Biochemist: The target is an Sm domain-containing protein from Mesangiospermae.

Target sequence: MSTGGAEKPGSGGGGGGGGSVKTPSDFLKSIRGRPVVVKLNSGVDYRGILACLDGYMNIAMEQTEEYVNGQLKNKYGDAFIRGNNVLYISTSKRTLTDGA

Starting minibinder sequence: SLYMKEDMLGFLLRFAKAFYDINSPNIKKYFIRRALERLETENFSEESKEKLRKFINEAKKFVYKPVSEKDYEELKKYAYEFFKVLLND

Structure prediction before any mutation:
């Protein structure tokens, strides 16, 4: 199945060329600056703008909001997430929340 | 405003925590760049700018190496020193 937040790399074979999708890290770099949801293993969601990451899924985010059980619990602005806690990263094409 | 000043302290404390918790040059460089952006764009007094530069310069020493607990406590101390001066802006 797809990894969380990643586009399906198989469909890009003709358009993307072989080199541009060789690693998951390359894909994650391509989504920098976009709205994302970062789901943690604990079930907590972080919503914000993906600013920076590394090969261990350590993440820095901007305009970061923490949601627990669908409820906004904290706003952090610039924040970080330890990679070992990340279950998946999903891009968002709409506002992060249509309500609290 | 007091809200903005408290937001700056919160930012620097998260910065220091990221340096201590995550030995990742990419994440550390991100926080340094964001601090430099705030130094450039916020209306700080010259004394406040000097304290923020001090914090940033001390943090730069750890971009490529781990931060000990002692170093972490020192970074937090510099963040509070900046905040004390900022409160007078």
């Amino acid at each position: 199945m797809s990894t969380g937040g990643a586009e399906k790399p198989g469909s890009g074979g003709g358009g993307g060329g072989g080199g541009s999708v060789k690693t998951p890290s390359d894909f994650l770099k391509s989504i920098r600056g976009r709205p994302v949801v970062v789901k943690l293993n604990s079930g907590v969601d972080y919503r914000g703008i993906l600013a920076c990451l590394d090969g261990y899924m350590n993440i820095a985010m901007e305009q970061t909001e923490e949601y627990v059980n669908g409820q906004l619990k904290n706003k952090y602005g610039d924040a970080f997430i330890r990679g070992n806690n990340v279950l998946y990263i999903s891009t968002s094409k709409r506002t992060l929340t249509d309500g609290a | 405003s007091l809200y903005m000043k408290e937001d700056m302290l919160g930012f620097l404390l998260r910065f220091a925590k990221a340096f201590y918790d995550i030995n990742s040059p990419n994440i550390k460089k991100y926080f340094i760049r964001r601090a430099l952006e705030r130094l450039e764009t916020e209306n700080f007094s010259e004394e406040s700018k000097e304290k923020l530069r001090k914090f940033i310069n001390e943090a730069k020493k750890f971009v490529y190496k781990p931060v000990s607990e002692k170093d972490y406590e020192e970074l937090k101390k510099y963040a509070y020193e900046f905040f004390k001066v900022l409160l007078n802006d």

Structural biologist: All the structures and binding outcomes here are computer predictions, not measurements.

Biochemist: The first round makes two replacements in the binder, E6K/I22K. What happens?

Structural biologist: Binder Glu6 has no steady target contact, while Ile22, in the loop after helix 1, rests against target Asn58, Phe80 and Arg82. The pair is predicted to be severely deleterious, leaving no reliable bound arrangement. A lysine beside target Arg82 may bring repulsion and spoil hydrophobic packing, though the two replacements aren't separated. The starting design remains the template, meaning the best design so far, on which each round builds.

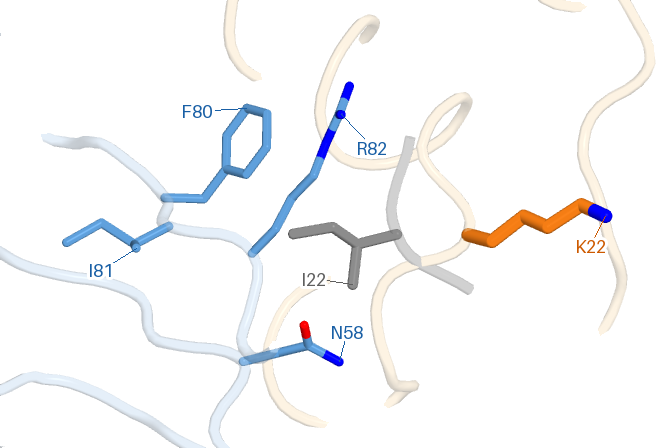
I22K beside target Asn58, Phe80 and Arg82, with the old side chain gray, the new one orange and target residues blue. Each close-up shows one of several predicted models, with close polar atoms joined by dashes; a bond that most other predictions lack is treated as absent in the text.

Biochemist: What about N26I?

Structural biologist: Binder Asn26, in helix 2, hydrogen-bonds to the backbone of target Leu53. With isoleucine, the modelled interface improves. Ile26 lies against target Cys52 and Asp54, suggesting that nonpolar packing is worth more here than the hydrogen bond. Elsewhere, binder Tyr30 gains a hydrogen bond to target Glu62, and binder Arg14 loses one to target Tyr76. N26I joins the template.

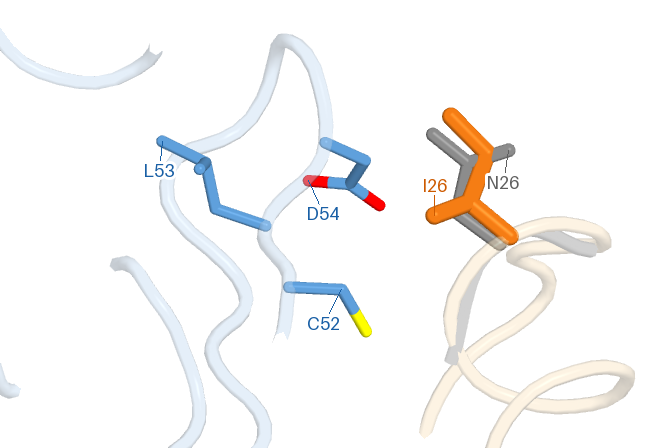
N26I with target Cys52, Leu53 and Asp54.

Biochemist: How does I27A/K51E fare?

Structural biologist: Binder Ile27, in helix 2, touches target Cys52, Asn58 and Ile59; binder Lys51, in helix 3, has no lasting target partner. The modelled interface deteriorates sharply, and the binder cannot be placed with confidence. Alanine probably leaves a hollow against the target's strands, although K51E could contribute.

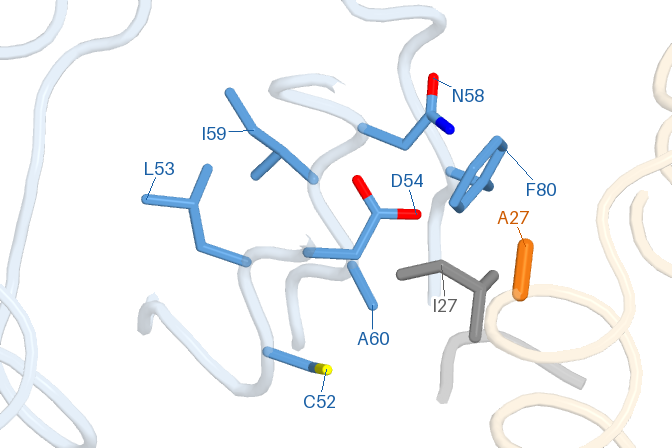
I27A facing target Cys52, Asn58, Ile59 and Ala60.

Biochemist: What does I22T do?

Structural biologist: In this template, binder Ile22 contacts target Asn58 and Arg82. The replacement is predicted to be harmful. Thr22 hydrogen-bonds to target Asn58 and touches Phe80, but binder Lys17 loses target Phe80, and binder Ile26 loses target Asp54. The new bond apparently cannot make up for a smaller nonpolar surface.

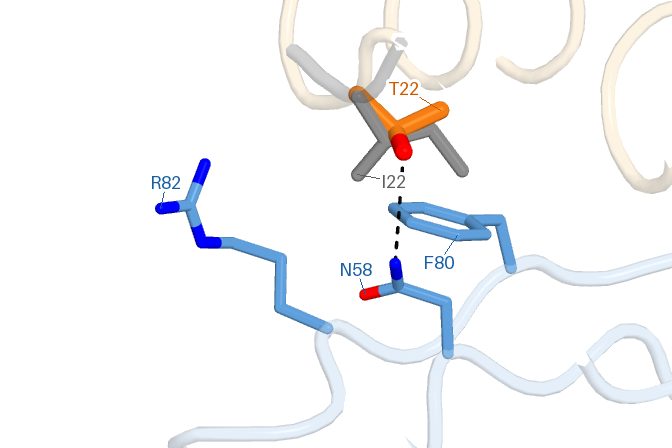
I22T near target Asn58, Phe80 and Arg82.

Biochemist: And Y30F?

Structural biologist: Binder Tyr30, in helix 2, sits against target Ala51, Cys52, Ala60 and Asp78, and hydrogen-bonds to Glu62 and Asp78. Removing its hydroxyl is predicted to be highly beneficial. Phe30 keeps that packing and also touches target Glu62, while binder Arg14 regains its bond to target Tyr76. Burying a hydroxyl means stripping away its water, which here may cost more than its hydrogen bonds repay. Y30F is carried forward.

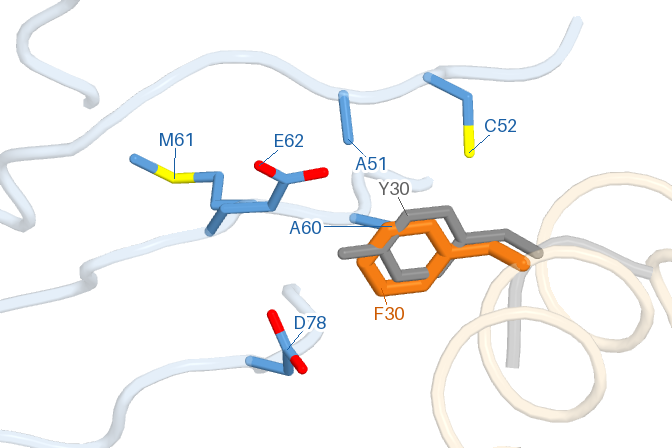
Y30F among target Ala51, Cys52, Ala60, Glu62 and Asp78.

Biochemist: What comes of R14K/I27A?

Structural biologist: Binder Arg14, in helix 1, hydrogen-bonds to the target backbone at Tyr76 and Asp78 and leans on Tyr76 and Ala79. Binder Ile27 meets target Asn58, Ile59 and Ala60. Together the replacements are predicted to be very harmful, and no dependable complex emerges. Lysine keeps the charge but lacks arginine's branched hydrogen-bonding group, and alanine removes packing, so either could be responsible.

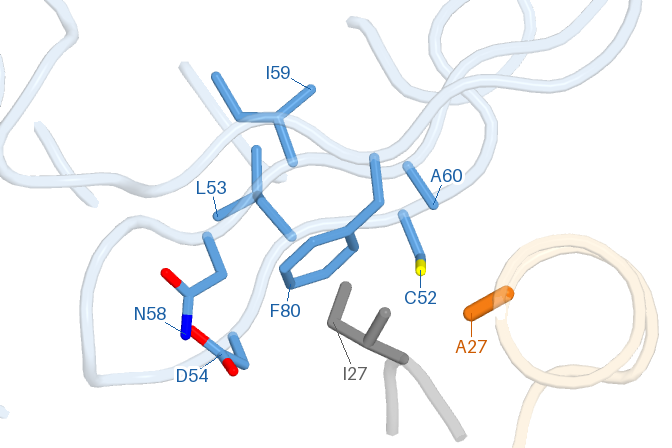
I27A with target Asn58, Ile59, Ala60 and Phe80.

Biochemist: How about F15V?

Structural biologist: Binder Phe15, in helix 1, makes no consistent contact with the target. The modelled interface deteriorates with valine. Val15 makes none either, so contacts don't explain the result; perhaps the larger ring supports the binder's own fold.

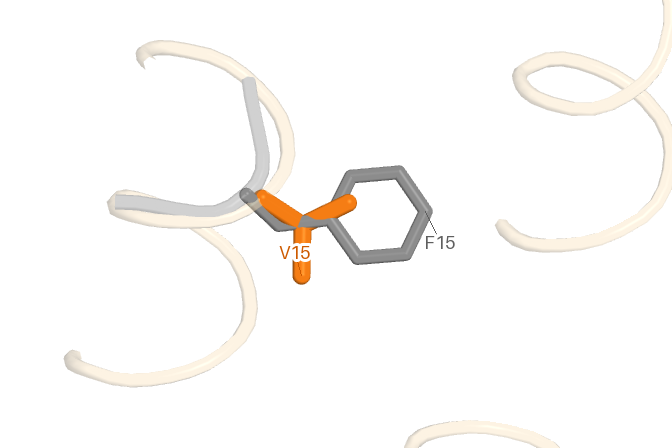
F15V in the binder, with no target residue close enough to draw.

Biochemist: What does I22T do with Phe30 in the template?

Structural biologist: Here binder Ile22 touches target Asn58, Phe80 and Arg82. Threonine is predicted to be strongly deleterious. It again bonds to target Asn58 and meets Phe80, and binder Lys17 and Ile26 lose the same contacts as before. Binder Asp21 trades its backbone hydrogen bond with target Arg82 for a salt bridge, and binder Lys17 comes near that arginine's like charge. A small polar residue seems to unsettle its neighbors.

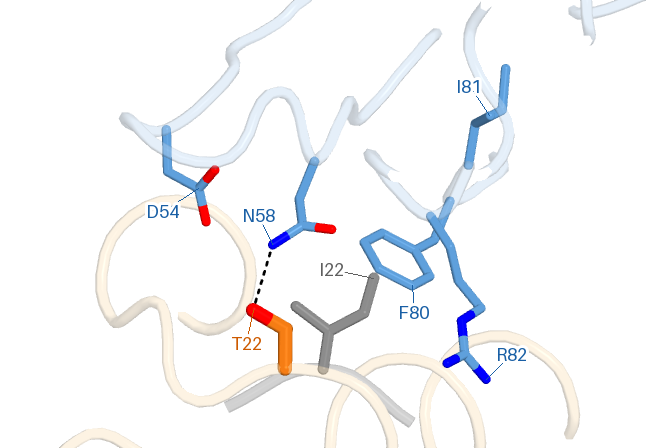
I22T alongside target Asp54, Asn58, Phe80 and Arg82.

Biochemist: What is the prediction for D7K/I22L?

Structural biologist: Binder Asp7, in helix 1, has no regular target partner, and Ile22 still meets target Asn58, Phe80 and Arg82. This pair is predicted to be helpful. Lys7 hydrogen-bonds to the backbone of target Lys75, Leu22 nestles against target Asn58 and Phe80, and binder Arg33 gains a salt bridge to target Glu62. Leucine keeps the loop hydrophobic, and lysine may suit this partly acidic surface, but neither can take the credit alone. Both enter the template.

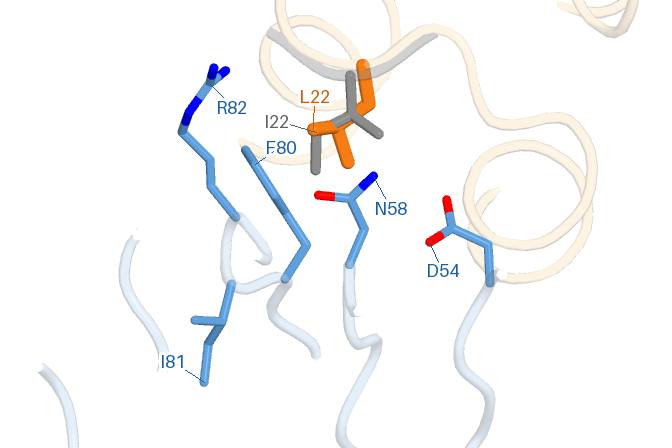
I22L next to target Asn58, Phe80 and Arg82.

Biochemist: And K17V/D21Y?

Structural biologist: Binder Lys17 and Asp21, in helix 1, both touch target Phe80, and Asp21 has a backbone hydrogen bond with target Arg82. In this round the modelled interface deteriorates. Val17 still reaches Phe80, but Tyr21 only grazes Arg82. The lost contacts at position 21 may be the cause, as may valine's poor fit in helices.

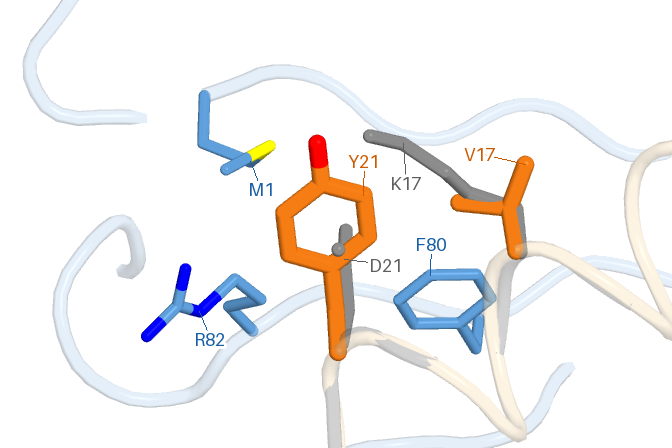
K17V/D21Y with target Phe80 and Arg82.

Biochemist: What happens with R14L?

Structural biologist: Binder Arg14 lies against target Tyr76 and bonds to the backbone of Tyr76 and Asp78. Leucine is predicted to be very harmful. It touches target Asp78, Ala79 and Phe80, but its side chain cannot form hydrogen bonds. Binder Phe30 also loses target Asp78, and binder Phe31 loses target Ala79. Arginine probably provides a polar anchor that packing cannot replace.

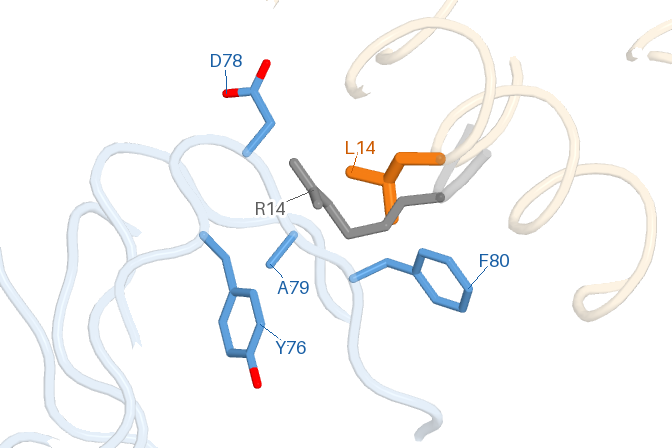
R14L beside target Tyr76, Asp78, Ala79 and Phe80.

Biochemist: How does K7R compare with the template?

Structural biologist: Binder Lys7 bonds to the backbone of target Lys75. The replacement is predicted to be about neutral. Arg7 finds no steady partner, and the bridge from binder Arg33 to target Glu62 disappears, so neither lost contact looks essential. The template keeps Lys7.

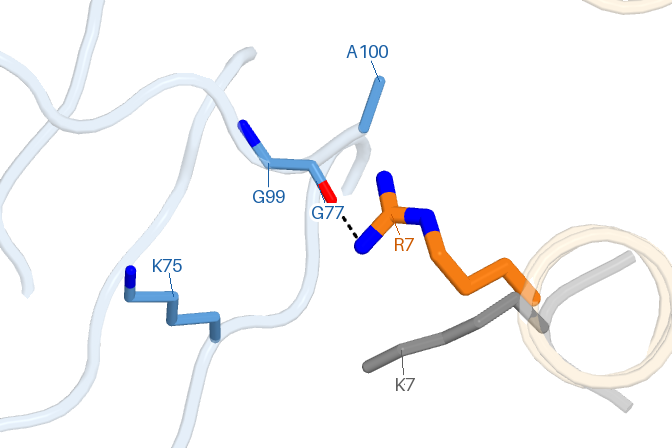
K7R near target Lys75 and Gly77.

Biochemist: What about A18D/F30Y?

Structural biologist: Binder Ala18, in helix 1, touches target Phe80, while binder Phe30 covers target Ala51, Cys52, Ala60, Glu62 and Asp78. The modelled interface deteriorates greatly, with no trustworthy placement of the binder. Aspartate would likely press a charge against an aromatic ring, but the hydroxyl also returns at position 30, so their shares are unclear.

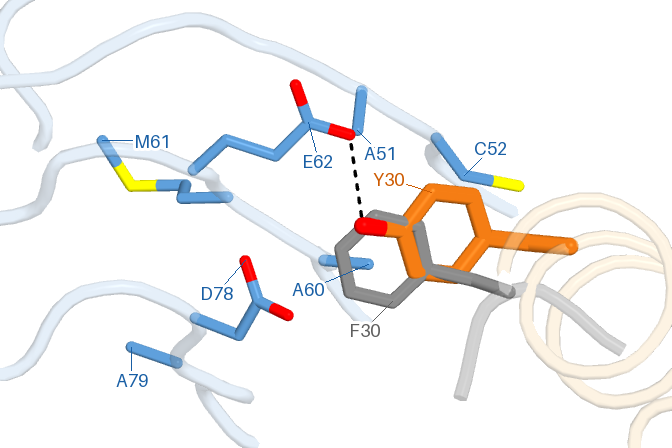
F30Y facing target Ala51, Cys52, Ala60, Glu62 and Asp78.

Biochemist: And F30Y/F31A?

Structural biologist: Binder Phe30 covers that same patch, and its neighbor Phe31 contacts target Ala79 and Phe80. The combination is predicted to be highly deleterious. Tyr30 bonds to target Glu62 and trades contact with Asp78 for Phe80. Ala31 retains only Phe80, which binder Lys17 and Asp21 no longer touch. Both the added hydroxyl and the missing ring plausibly disturb the packing.

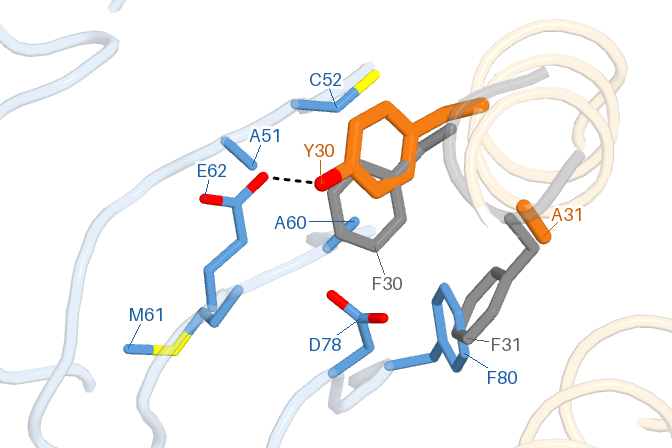
F30Y/F31A with target Ala60, Glu62, Asp78 and Phe80.

Biochemist: What does F30Y/R38Q give?

Structural biologist: Binder Phe30 starts with the same contacts, and Arg38, further along helix 2, forms a salt bridge with target Asp78. The modelled interface deteriorates markedly. Tyr30 bonds to target Glu62 and Asp78, while Gln38 has no stable contact. Given the earlier Y30F round, tyrosine alone might account for this, leaving the value of the salt bridge uncertain.

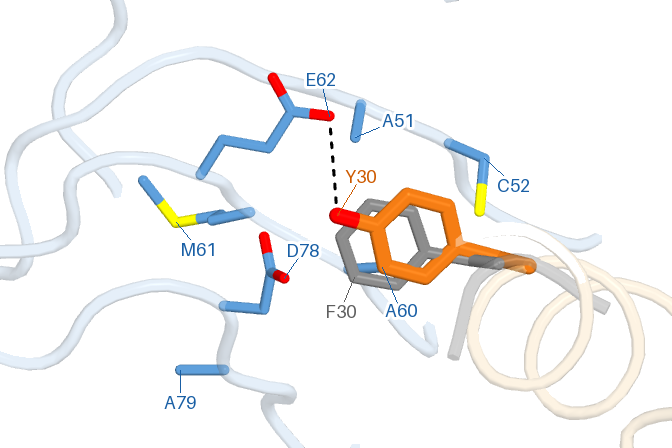
F30Y beside target Cys52, Ala60, Glu62 and Asp78.

Biochemist: How does R14M/R34I turn out?

Structural biologist: Binder Arg14 bonds to the target backbone at Tyr76 and Asp78. Binder Arg34, in helix 2, touches target Glu62 and forms a salt bridge with Asp78. Replacing both is predicted to be severely harmful, and no convincing bound position remains. Nonpolar side chains presumably cannot sustain the polar network around target Asp78, though the role of Arg34 isn't isolated.

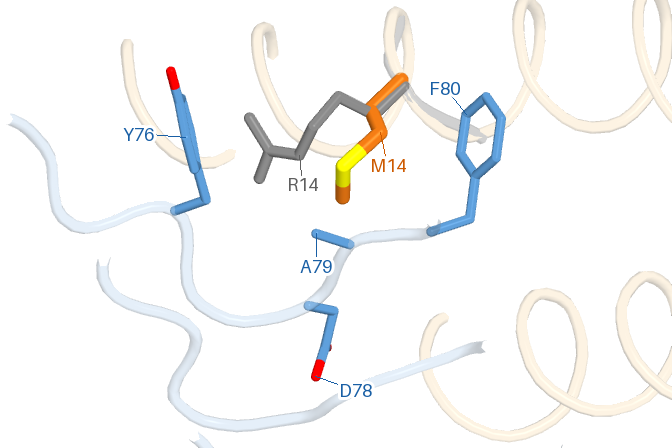
R14M with target Tyr76, Asp78, Ala79 and Phe80.

Biochemist: Which design comes out best overall?

Structural biologist: The template carrying D7K/I22L/N26I/Y30F. Its modelled interface is confident and improves greatly on the starting one.

Its sequence is: SLYMKEKMLGFLLRFAKAFYDLNSPIIKKFFIRRALERLETENFSEESKEKLRKFINEAKKFVYKPVSEKDYEELKKYAYEFFKVLLND

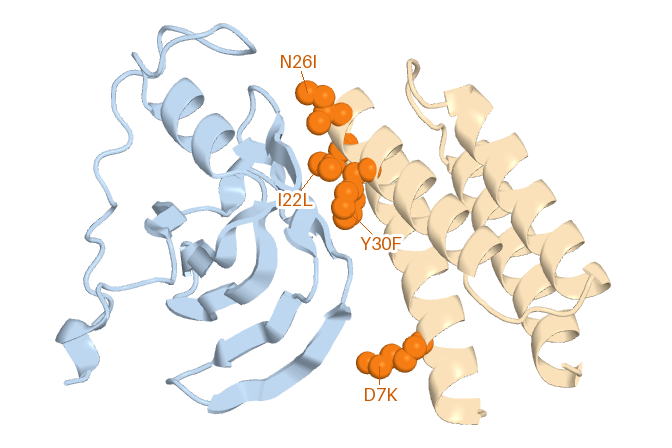
The whole final complex, with the target pale blue, the binder pale orange and side chains that differ from the start as orange spheres.

Biochemist: So what does this target want from a binder?

Structural biologist: The predictions favor a hydrophobic center with polar anchors beside it. On the binder, that means phenylalanine at 30 over target Ala51, Cys52 and Ala60, isoleucine at 26 against target Cys52, and leucine or isoleucine at 22 against target Asn58 and Phe80. Arginine is favored at binder position 14, where it bonds to the target backbone.

Binder Ala18, Ile27 and Phe31 complete the packing, and Arg34 and Arg38 pair with target Asp78, though the evidence for these comes only from paired replacements. Binder position 7 accepts lysine or arginine.

The predictions argue against a hydroxyl on the binder's ring at 30, a polar residue at 22, a nonpolar one at 14, and shrinking Phe15 to valine. In the hydrophobic center, they favor close nonpolar packing over extra hydrogen bonds.